# Side-chain swaps in a minibinder against a CpXC domain-containing protein

The target is a CpXC domain-containing protein from Bacillota.

Target sequence: MDIKEQMKEIMDASVTCDKCNHEFVIKEESIMKEKMEVKGLKFDLIYFYCPSCKKIYRASIQDRKYYLLVEELDKARKQVRDNFGTFDTTKANKLNKKLKKKSNALKNHVLEMNDKFSGEFAFFVDNKGNRTIEYIENDDIN

Starting binder: MLKLTVKEFIIRYKKKQYLSQLLKEFEEVDSDAEEILELLQFFNDQNSGFDFEVELDDDGDLEVKFYENGIELVFKLKA

The predicted pose of the binder on its target:
Amino acid sequence: MDIKEQMKEIMDASVTCDKCNHEFVIKEESIMKEKMEVKGLKFDLIYFYCPSCKKIYRASIQDRKYYLLVEELDKARKQVRDNFGTFDTTKANKLNKKLKKKSNALKNHVLEMNDKFSGEFAFFVDNKGNRTIEYIENDDIN
Amino acid sequence: MLKLTVKEFIIRYKKKQYLSQLLKEFEEVDSDAEEILELLQFFNDQNSGFDFEVELDDDGDLEVKFYENGIELVFKLKA
Repeated sequence: MDIKEQMKEIMDASVTCDKCNHEFVIKEESIMKEKMEVKGLKFDLIYFYCPSCKKIYRASIQDRKYYLLVEELDKARKQVRDNFGTFDTTKANKLNKKLKKKSNALKNHVLEMNDKFSGEFAFFVDNKGNRTIEYIENDDIN
Repeated sequence: MLKLTVKEFIIRYKKKQYLSQLLKEFEEVDSDAEEILELLQFFNDQNSGFDFEVELDDDGDLEVKFYENGIELVFKLKA
């Protein structure tokens, strides 16, 4: 079976903007990335937006620690898989415990980032006419 | 085409990214659905069945189901 091509198509969906009720289609190419620095932290914002009202919907905030934790988790998964064919149950238990620890570390980091950046991202036009994305704290969203 | 709320789509995107990470090794290989089923069941057992359910359907296609906030998210991969 062809995993790579099917995983691309599996994301195609029609959604309705919860701000302006505009219905629009999201495909893989609709998912955007923007490099940002907010509160002294550099990260990639993974997002899409309503084409009618321009409301930004964030999917993920990916800083350096996020990428390091993903890399560690990928390595732990590979070790578990590589040991599967050896039938070494003692090593398997140790590797599975490590895998769970790495998975929880990533999950906890994502929760911390969601708490730190609980506001909204929005498009603005700077004084040179360039469109930028800015972060707006919850108390300032009026 | 699927019709989703924005909230459902964001959850679905996150689960797709997770599933892609689990299936990374199969992206460049023409594997059968039963091999992929076995791997996904193995990883799911390591997380005490928290993450997802996986099975072959009547057509032999792979179904992966996630449950989040009372929402069922289904990914079907054709054999």

Every structure and binding outcome here is a prediction, with no experimental measurement behind it.

## K78F and A79M

Q: How do the binder swaps K78F and A79M compare with the starting design, our first incumbent?

A: Predicted binding is essentially unchanged, so the incumbent stays. In the binder's tail, F78 keeps the backbone hydrogen bond to target Q6 and adds packing against it, while M79 finds no steady partner. Binder D30, S31 and I36 lose contact with target M1, perhaps offsetting that gain.

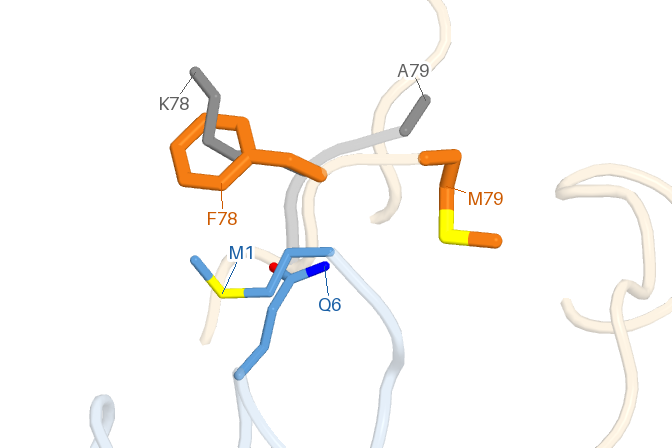
K78F and A79M near target M1 and Q6, with old side chains gray, new ones orange and target residues blue. In every panel, a dashed line is a polar contact in that particular model; some don't hold up in repeat predictions, and the text doesn't count them.

## F9P and L39F

Q: What happens with F9P in the binder's first helix and L39F in its second?

A: Predicted affinity is much lower, and no reliable binding arrangement emerges. F9 normally lies against a hydrophobic patch of target M11, A13, V15, I26, I31 and F48, while L39 meets target R81. Proline removes the aromatic ring and tends to disrupt helices, making it the likelier cause.

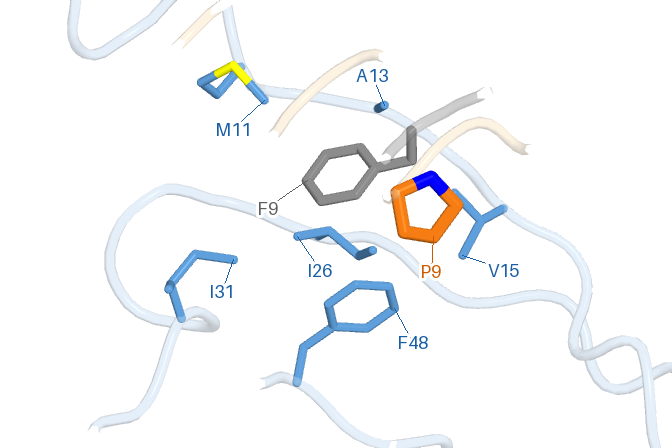
F9P, overlaid on the earlier pose, with target M11, A13, V15, I26, I31 and F48.

## T5I, F26W and A33L

Q: What comes of T5I, F26W and A33L?

A: The set is predicted to be strongly deleterious, leaving no dependable model of the complex. The original residues only graze target V15, I3 and M1, respectively, so lost contacts explain little. The bulkier replacements might disturb the binder's own fold.

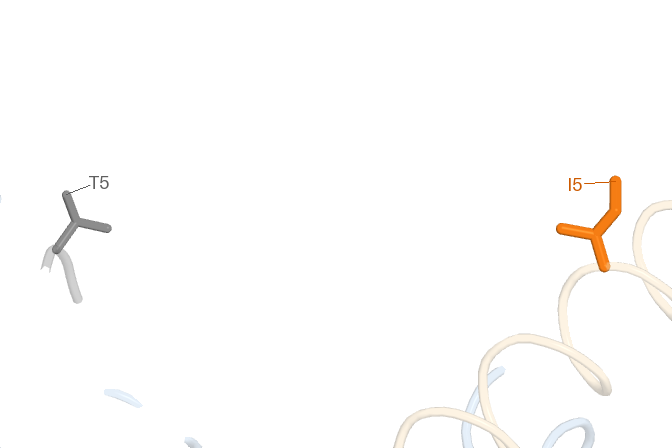
T5I, overlaid on the earlier pose, with no target residue close enough to draw.

## Q21K and L39I

Q: How does the binder fare with Q21K and L39I?

A: Predicted binding is reduced. In the first helix, position 21 trades a hydrogen bond to target R77 for a salt bridge with D74. Position 39 shifts from target R81 to F84. Binder R12, Y13 and L23 also lose packing on target M11, I46 and I3, which may outweigh the new charge pair.

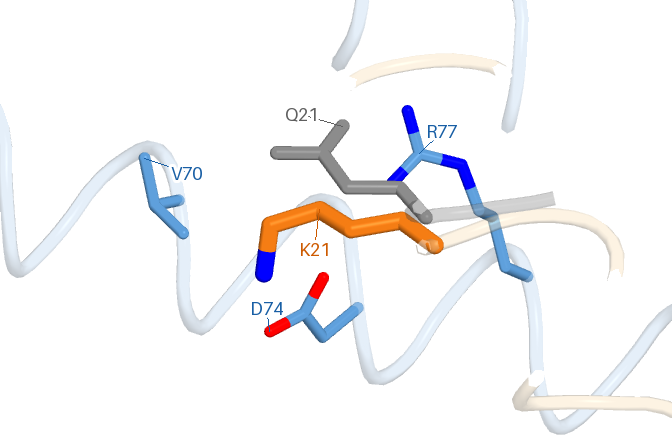
Q21K with target V70, D74 and R77.

## Q21N, E25W and D30H

Q: What is the effect of Q21N, E25W and D30H?

A: Together they are predicted to impair binding. The shorter N21 loses the hydrogen bond to target R77. W25 rests on target R77 and R81 but cannot keep glutamate's salt bridge with R81. In the following loop, H30 gives up a hydrogen bond to the target M1 backbone. The added packing apparently fails to compensate.

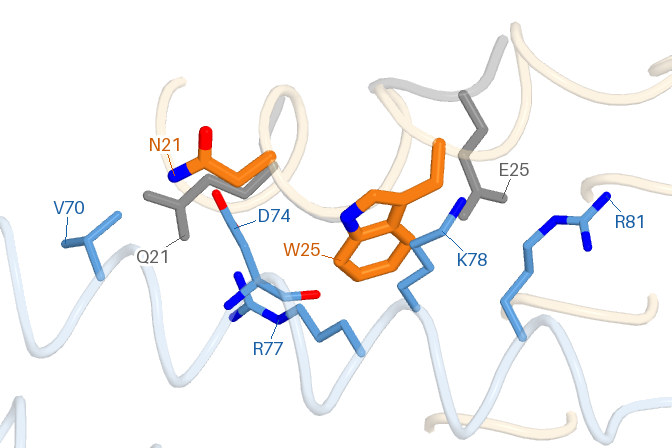
E25W and Q21N with target V70, D74, R77, K78 and R81.

## Y13A and L39F

Q: Where do Y13A and L39F leave the design?

A: Predicted affinity is lower. From the first helix, Y13 covers target M11, I31, I46 and A59, whereas alanine only brushes M11. F39 keeps target R81 and adds F84. Uncovering the hydrophobic surface beneath the tyrosine is a plausible cost, though neither swap is tested alone.

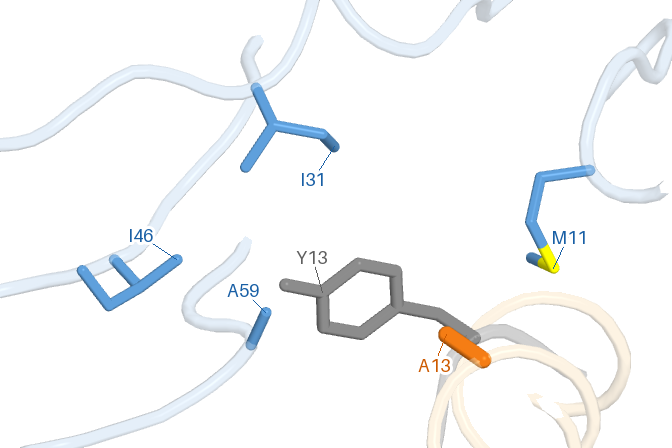
Y13A with target M11, I31, I46 and A59.

## F75L and K78I

Q: What do F75L and K78I do?

A: This pair is predicted to be deleterious. On the binder's third strand, L75 extends its packing from target I10 to Q6 and M7, but I78 loses the backbone hydrogen bond to Q6. Binder Q21 and E28 also lose polar links to target R77 and K4. Broader packing evidently does not guarantee a better prediction.

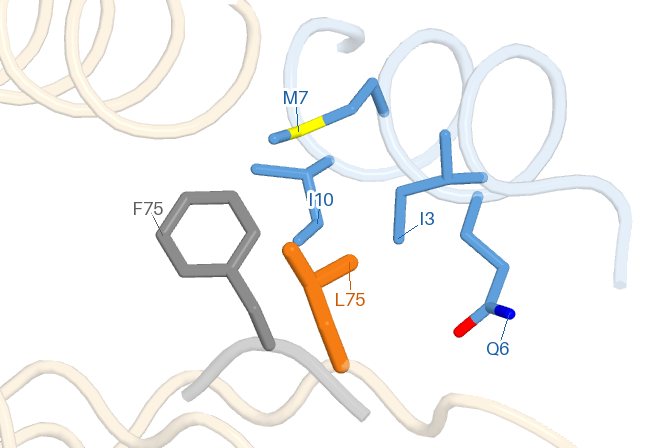
F75L with target I3, Q6, M7 and I10, the old binder overlaid on the new pose.

## M1L, L4P and F9D

Q: How does a variant with M1L, L4P and F9D perform?

A: Predicted binding is sharply reduced, and its placement on the target is uncertain. Binder M1 originally rests on target D12, A13, S14 and V25, and L4 forms a backbone hydrogen bond with S14. Proline cannot donate such a bond, and aspartate brings charge to F9's hydrophobic patch. Either could be costly.

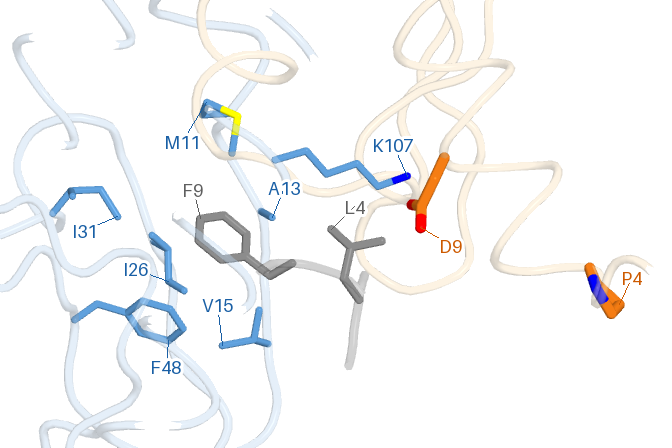
F9D and L4P, overlaid on the earlier pose, with target M11, A13, V15, I26, I31, F48 and K107.

## E25V and F42Q

Q: Where do E25V and F42Q leave the design?

A: Predicted affinity is higher, and this variant becomes the incumbent. V25 gives up the salt bridge with target R81, but lies against R77 and R81 and makes a backbone hydrogen bond to R81. Arginine's long aliphatic stem can suit a small hydrophobic partner.

In the second helix, Q42 keeps target V80, releases F84 and hydrogen-bonds to N96. Binder I10, V29 and E38 gain packing on target Y57, R81 and F84, while binder E28 leaves target K4 for K78 and R81. The benefit may come from either swap or from this wider adjustment.

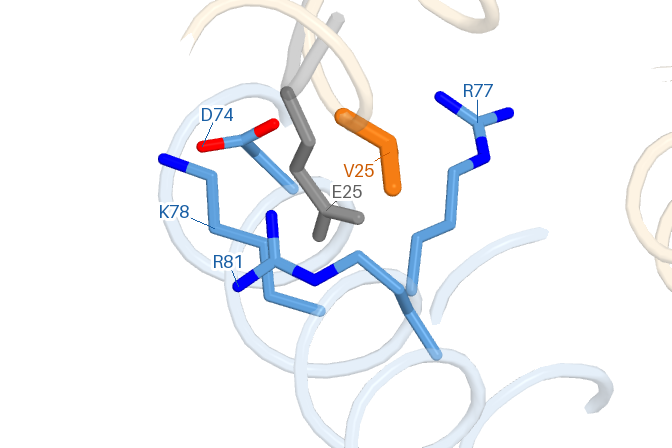
E25V with target D74, R77, K78 and R81, the old binder overlaid on the new pose.

## E28R and K78N

Q: With E25V and F42Q carried forward, what do E28R and K78N do?

A: They are predicted to impair binding. Binder E28, in a loop, forms salt bridges with target K78 and R81. Arginine reverses the charge and makes no lasting contact. Binder N78 retains the backbone bond to target Q6, so the lost charge pairing is the more evident explanation.

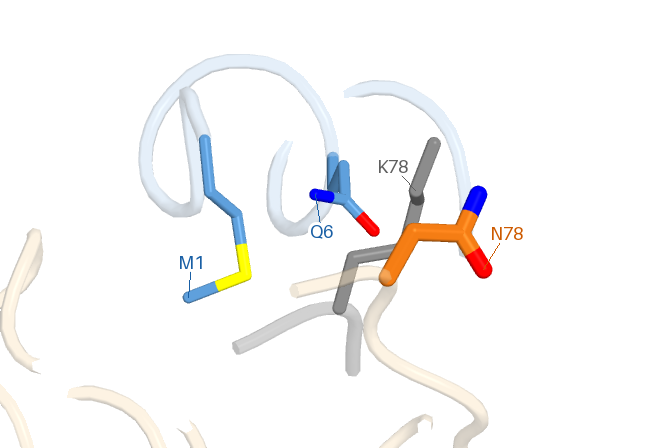
K78N with target M1 and Q6.

## L2K and E28F

Q: What follows from L2K and E28F?

A: Predicted binding is reduced. Near the binder's N-terminus, K2 preserves the backbone hydrogen bond with target S14. F28, however, loses the salt bridges to target K78 and R81. Both replacements of binder E28 thus suggest that an acid suits this basic surface.

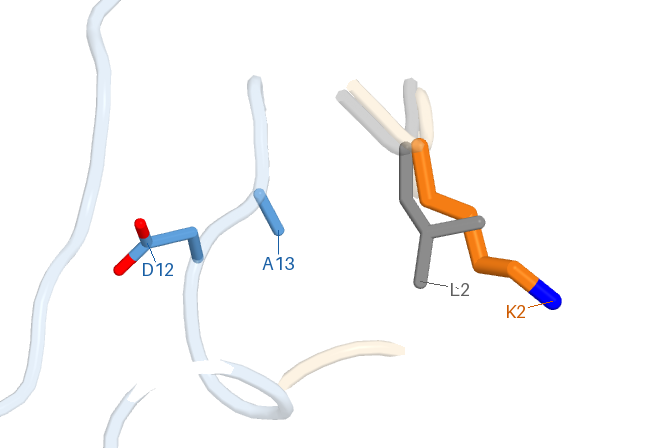
L2K with target D12 and A13.

## M1R, R12H and F43I

Q: How do M1R, R12H and F43I compare with the incumbent?

A: The variant has lower predicted affinity. Binder R1 keeps target D12, A13 and V25 but loses S14. H12 drops arginine's glancing contact with target I10 and M11. In the second helix, I43 retains target R77 and L99 but misses V80. These small losses may add up.

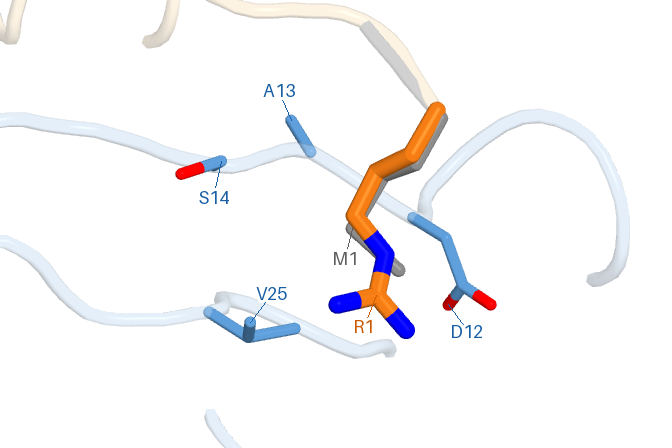
M1R with target D12, A13, S14 and V25.

## M1S and E35M

Q: What happens with M1S and E35M?

A: Predicted affinity is far lower. Serine merely skims target D12 and S14, losing methionine's packing across the strands at A13 and V25. In the second helix, M35 meets target F84 as glutamate did. The salt bridge from binder K16 to target E28 also disappears. The shortened first residue is a reasonable suspect.

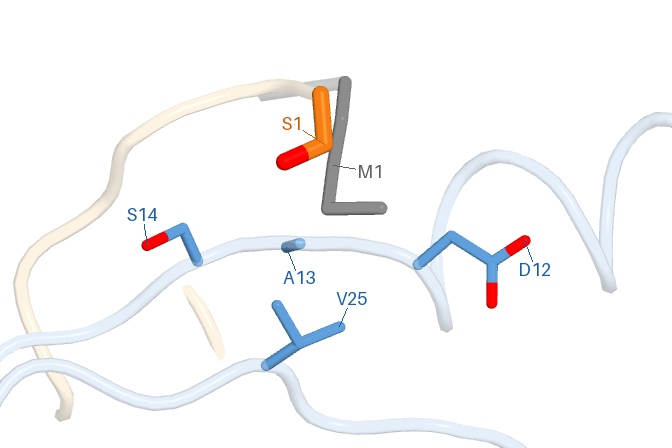
M1S with target D12, A13, S14 and V25.

## R12M and K14Y

Q: What is the effect of R12M and K14Y in the first helix?

A: They are predicted to be highly deleterious, with no trustworthy bound structure. Binder R12 has only light contact with target I10 and M11, and K14 with target A59. These contacts do not explain so large a change.

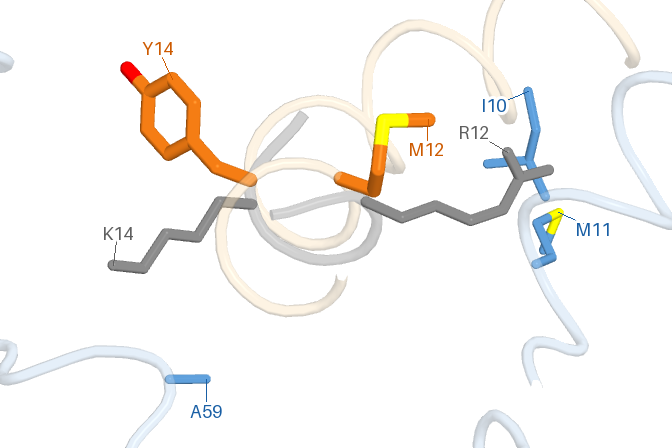
R12M and K14Y with target I10, M11 and A59.

## L19A and K78I

Q: How does the binder respond to L19A and K78I?

A: Predicted binding is greatly reduced, and the binder sits differently. In the first helix, A19 loses leucine's packing on target M7, while I78 again lacks the backbone bond to target Q6. L19 may help seat the helix, though the changed pose blurs each swap's contribution.

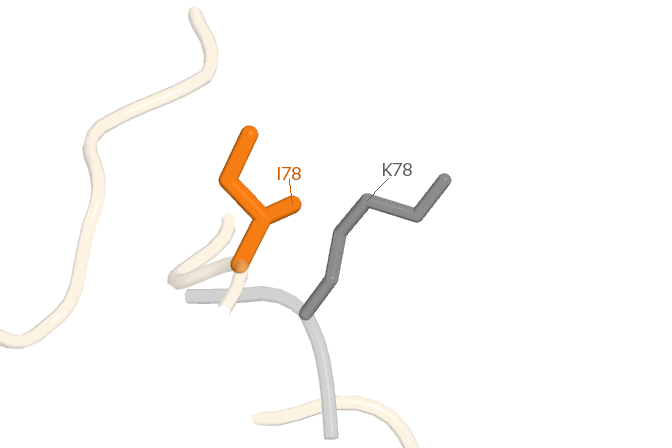
K78I, the old binder overlaid on the new pose, with no target residue close enough to draw.

## K16L, S20R and N47E

Q: What comes of K16L, S20R and N47E?

A: The combination is predicted to improve binding and becomes the incumbent. L16 keeps hydrophobic contact with target M11 but gives up M7 and the salt bridge to target E28. One helical turn along, R20 takes over both roles, where serine had only grazed M7.

In the loop after the second helix, E47 exchanges a hydrogen bond to target S103 for a salt bridge with R77 and packing on L99 and S103. Complementary charges at both sites probably help, but the swaps cannot be credited separately.

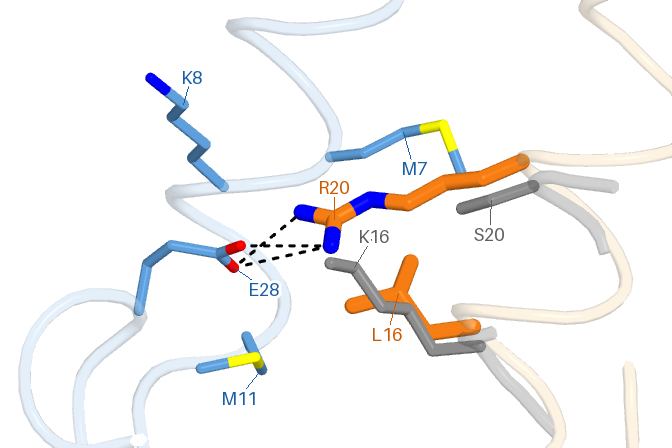
K16L and S20R with target M7, K8, M11 and E28.

## F9I and E47G

Q: Starting from this incumbent, what do F9I and E47G do?

A: Predicted affinity falls steeply, and no convincing complex forms. Isoleucine is hydrophobic but may be too small to span F9's patch from target M11 to F48. Glycine removes the side chain that pairs with target R77. Either loss could contribute.

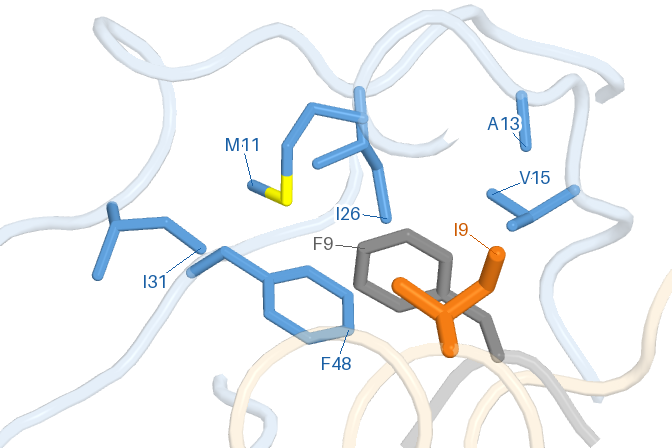
F9I with target M11, A13, V15, I26, I31 and F48.

## L39F, F43L and S48T

Q: How do L39F, F43L and S48T fare?

A: They are predicted to impair binding. F39 retains target R81 but loses V80 and F84, and L43 retains L99 but loses R77 and V80. In the next loop, T48 gives up serine's hydrogen bonds to target S103 and N104. Binder E28 loses its salt bridges too. Even conservative swaps appear to loosen the fit against these target helices.

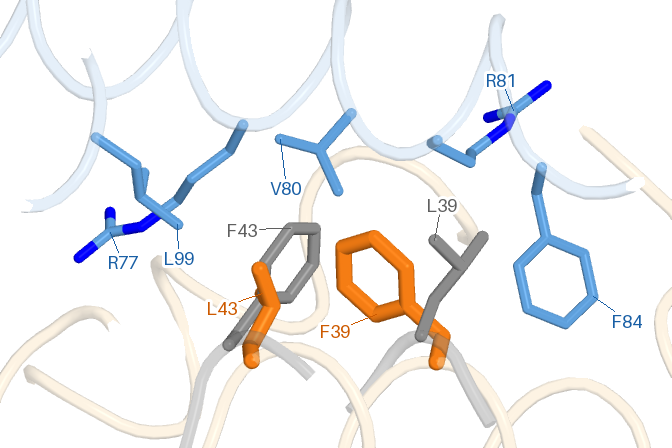
L39F and F43L with target R77, V80, R81, F84 and L99.

## Y13F, L16S and Y18F

Q: What results from Y13F, L16S and Y18F in the first helix?

A: Predicted binding is reduced, so the incumbent stays. F13 keeps target M11, I31 and A59 and adds I46, while position 18 remains only marginally in touch with target R77. The small, polar S16 loses leucine's packing on M11, the clearest candidate for the decline.

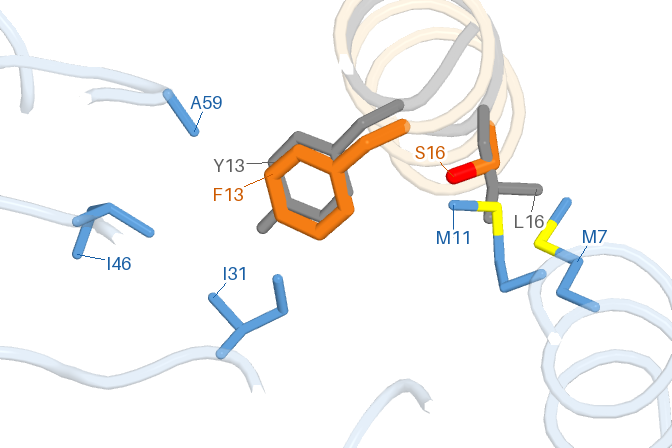
Y13F and L16S with target M7, M11, I31, I46 and A59.

## The resulting design

The best design carries K16L, S20R, E25V, F42Q and N47E. Its predicted binding is greatly improved over the start, and its interface is modelled with confidence.

Final binder: MLKLTVKEFIIRYKKLQYLRQLLKVFEEVDSDAEEILELLQQFNDQESGFDFEVELDDDGDLEVKFYENGIELVFKLKA

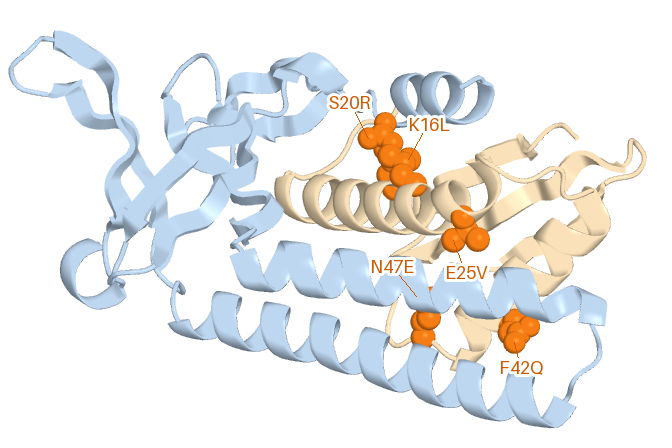
The final complex, with the target pale blue, the binder pale orange and side chains that differ from the start as orange spheres.

## What this target wants

Because the swaps come in groups, preferences at single positions are inferences. The predictions favor covering the hydrophobic surface around target M7, M11, I31 and F48 with phenylalanine at binder position 9, an aromatic ring at 13 and leucines at 16 and 19. Binder M1 supplies a long side chain across the target's strands, while the backbones of L2 and L4 bond to target S14.

Against the target's helices, they favor a compact hydrophobic V25, with L39 and F43 around target V80, and polar Q42 and S48 to hydrogen-bond with target N96 and N104. Charges are best matched: binder R20 to target E28, binder E28 to target K78 and R81, and binder E47 to target R77.

The predictions argue against proline or charge at binder position 9, shrinking positions 1, 13 or 19, and removing the acids at 28 and 47. Lightly contacting positions also call for care, since swaps there can accompany large predicted losses.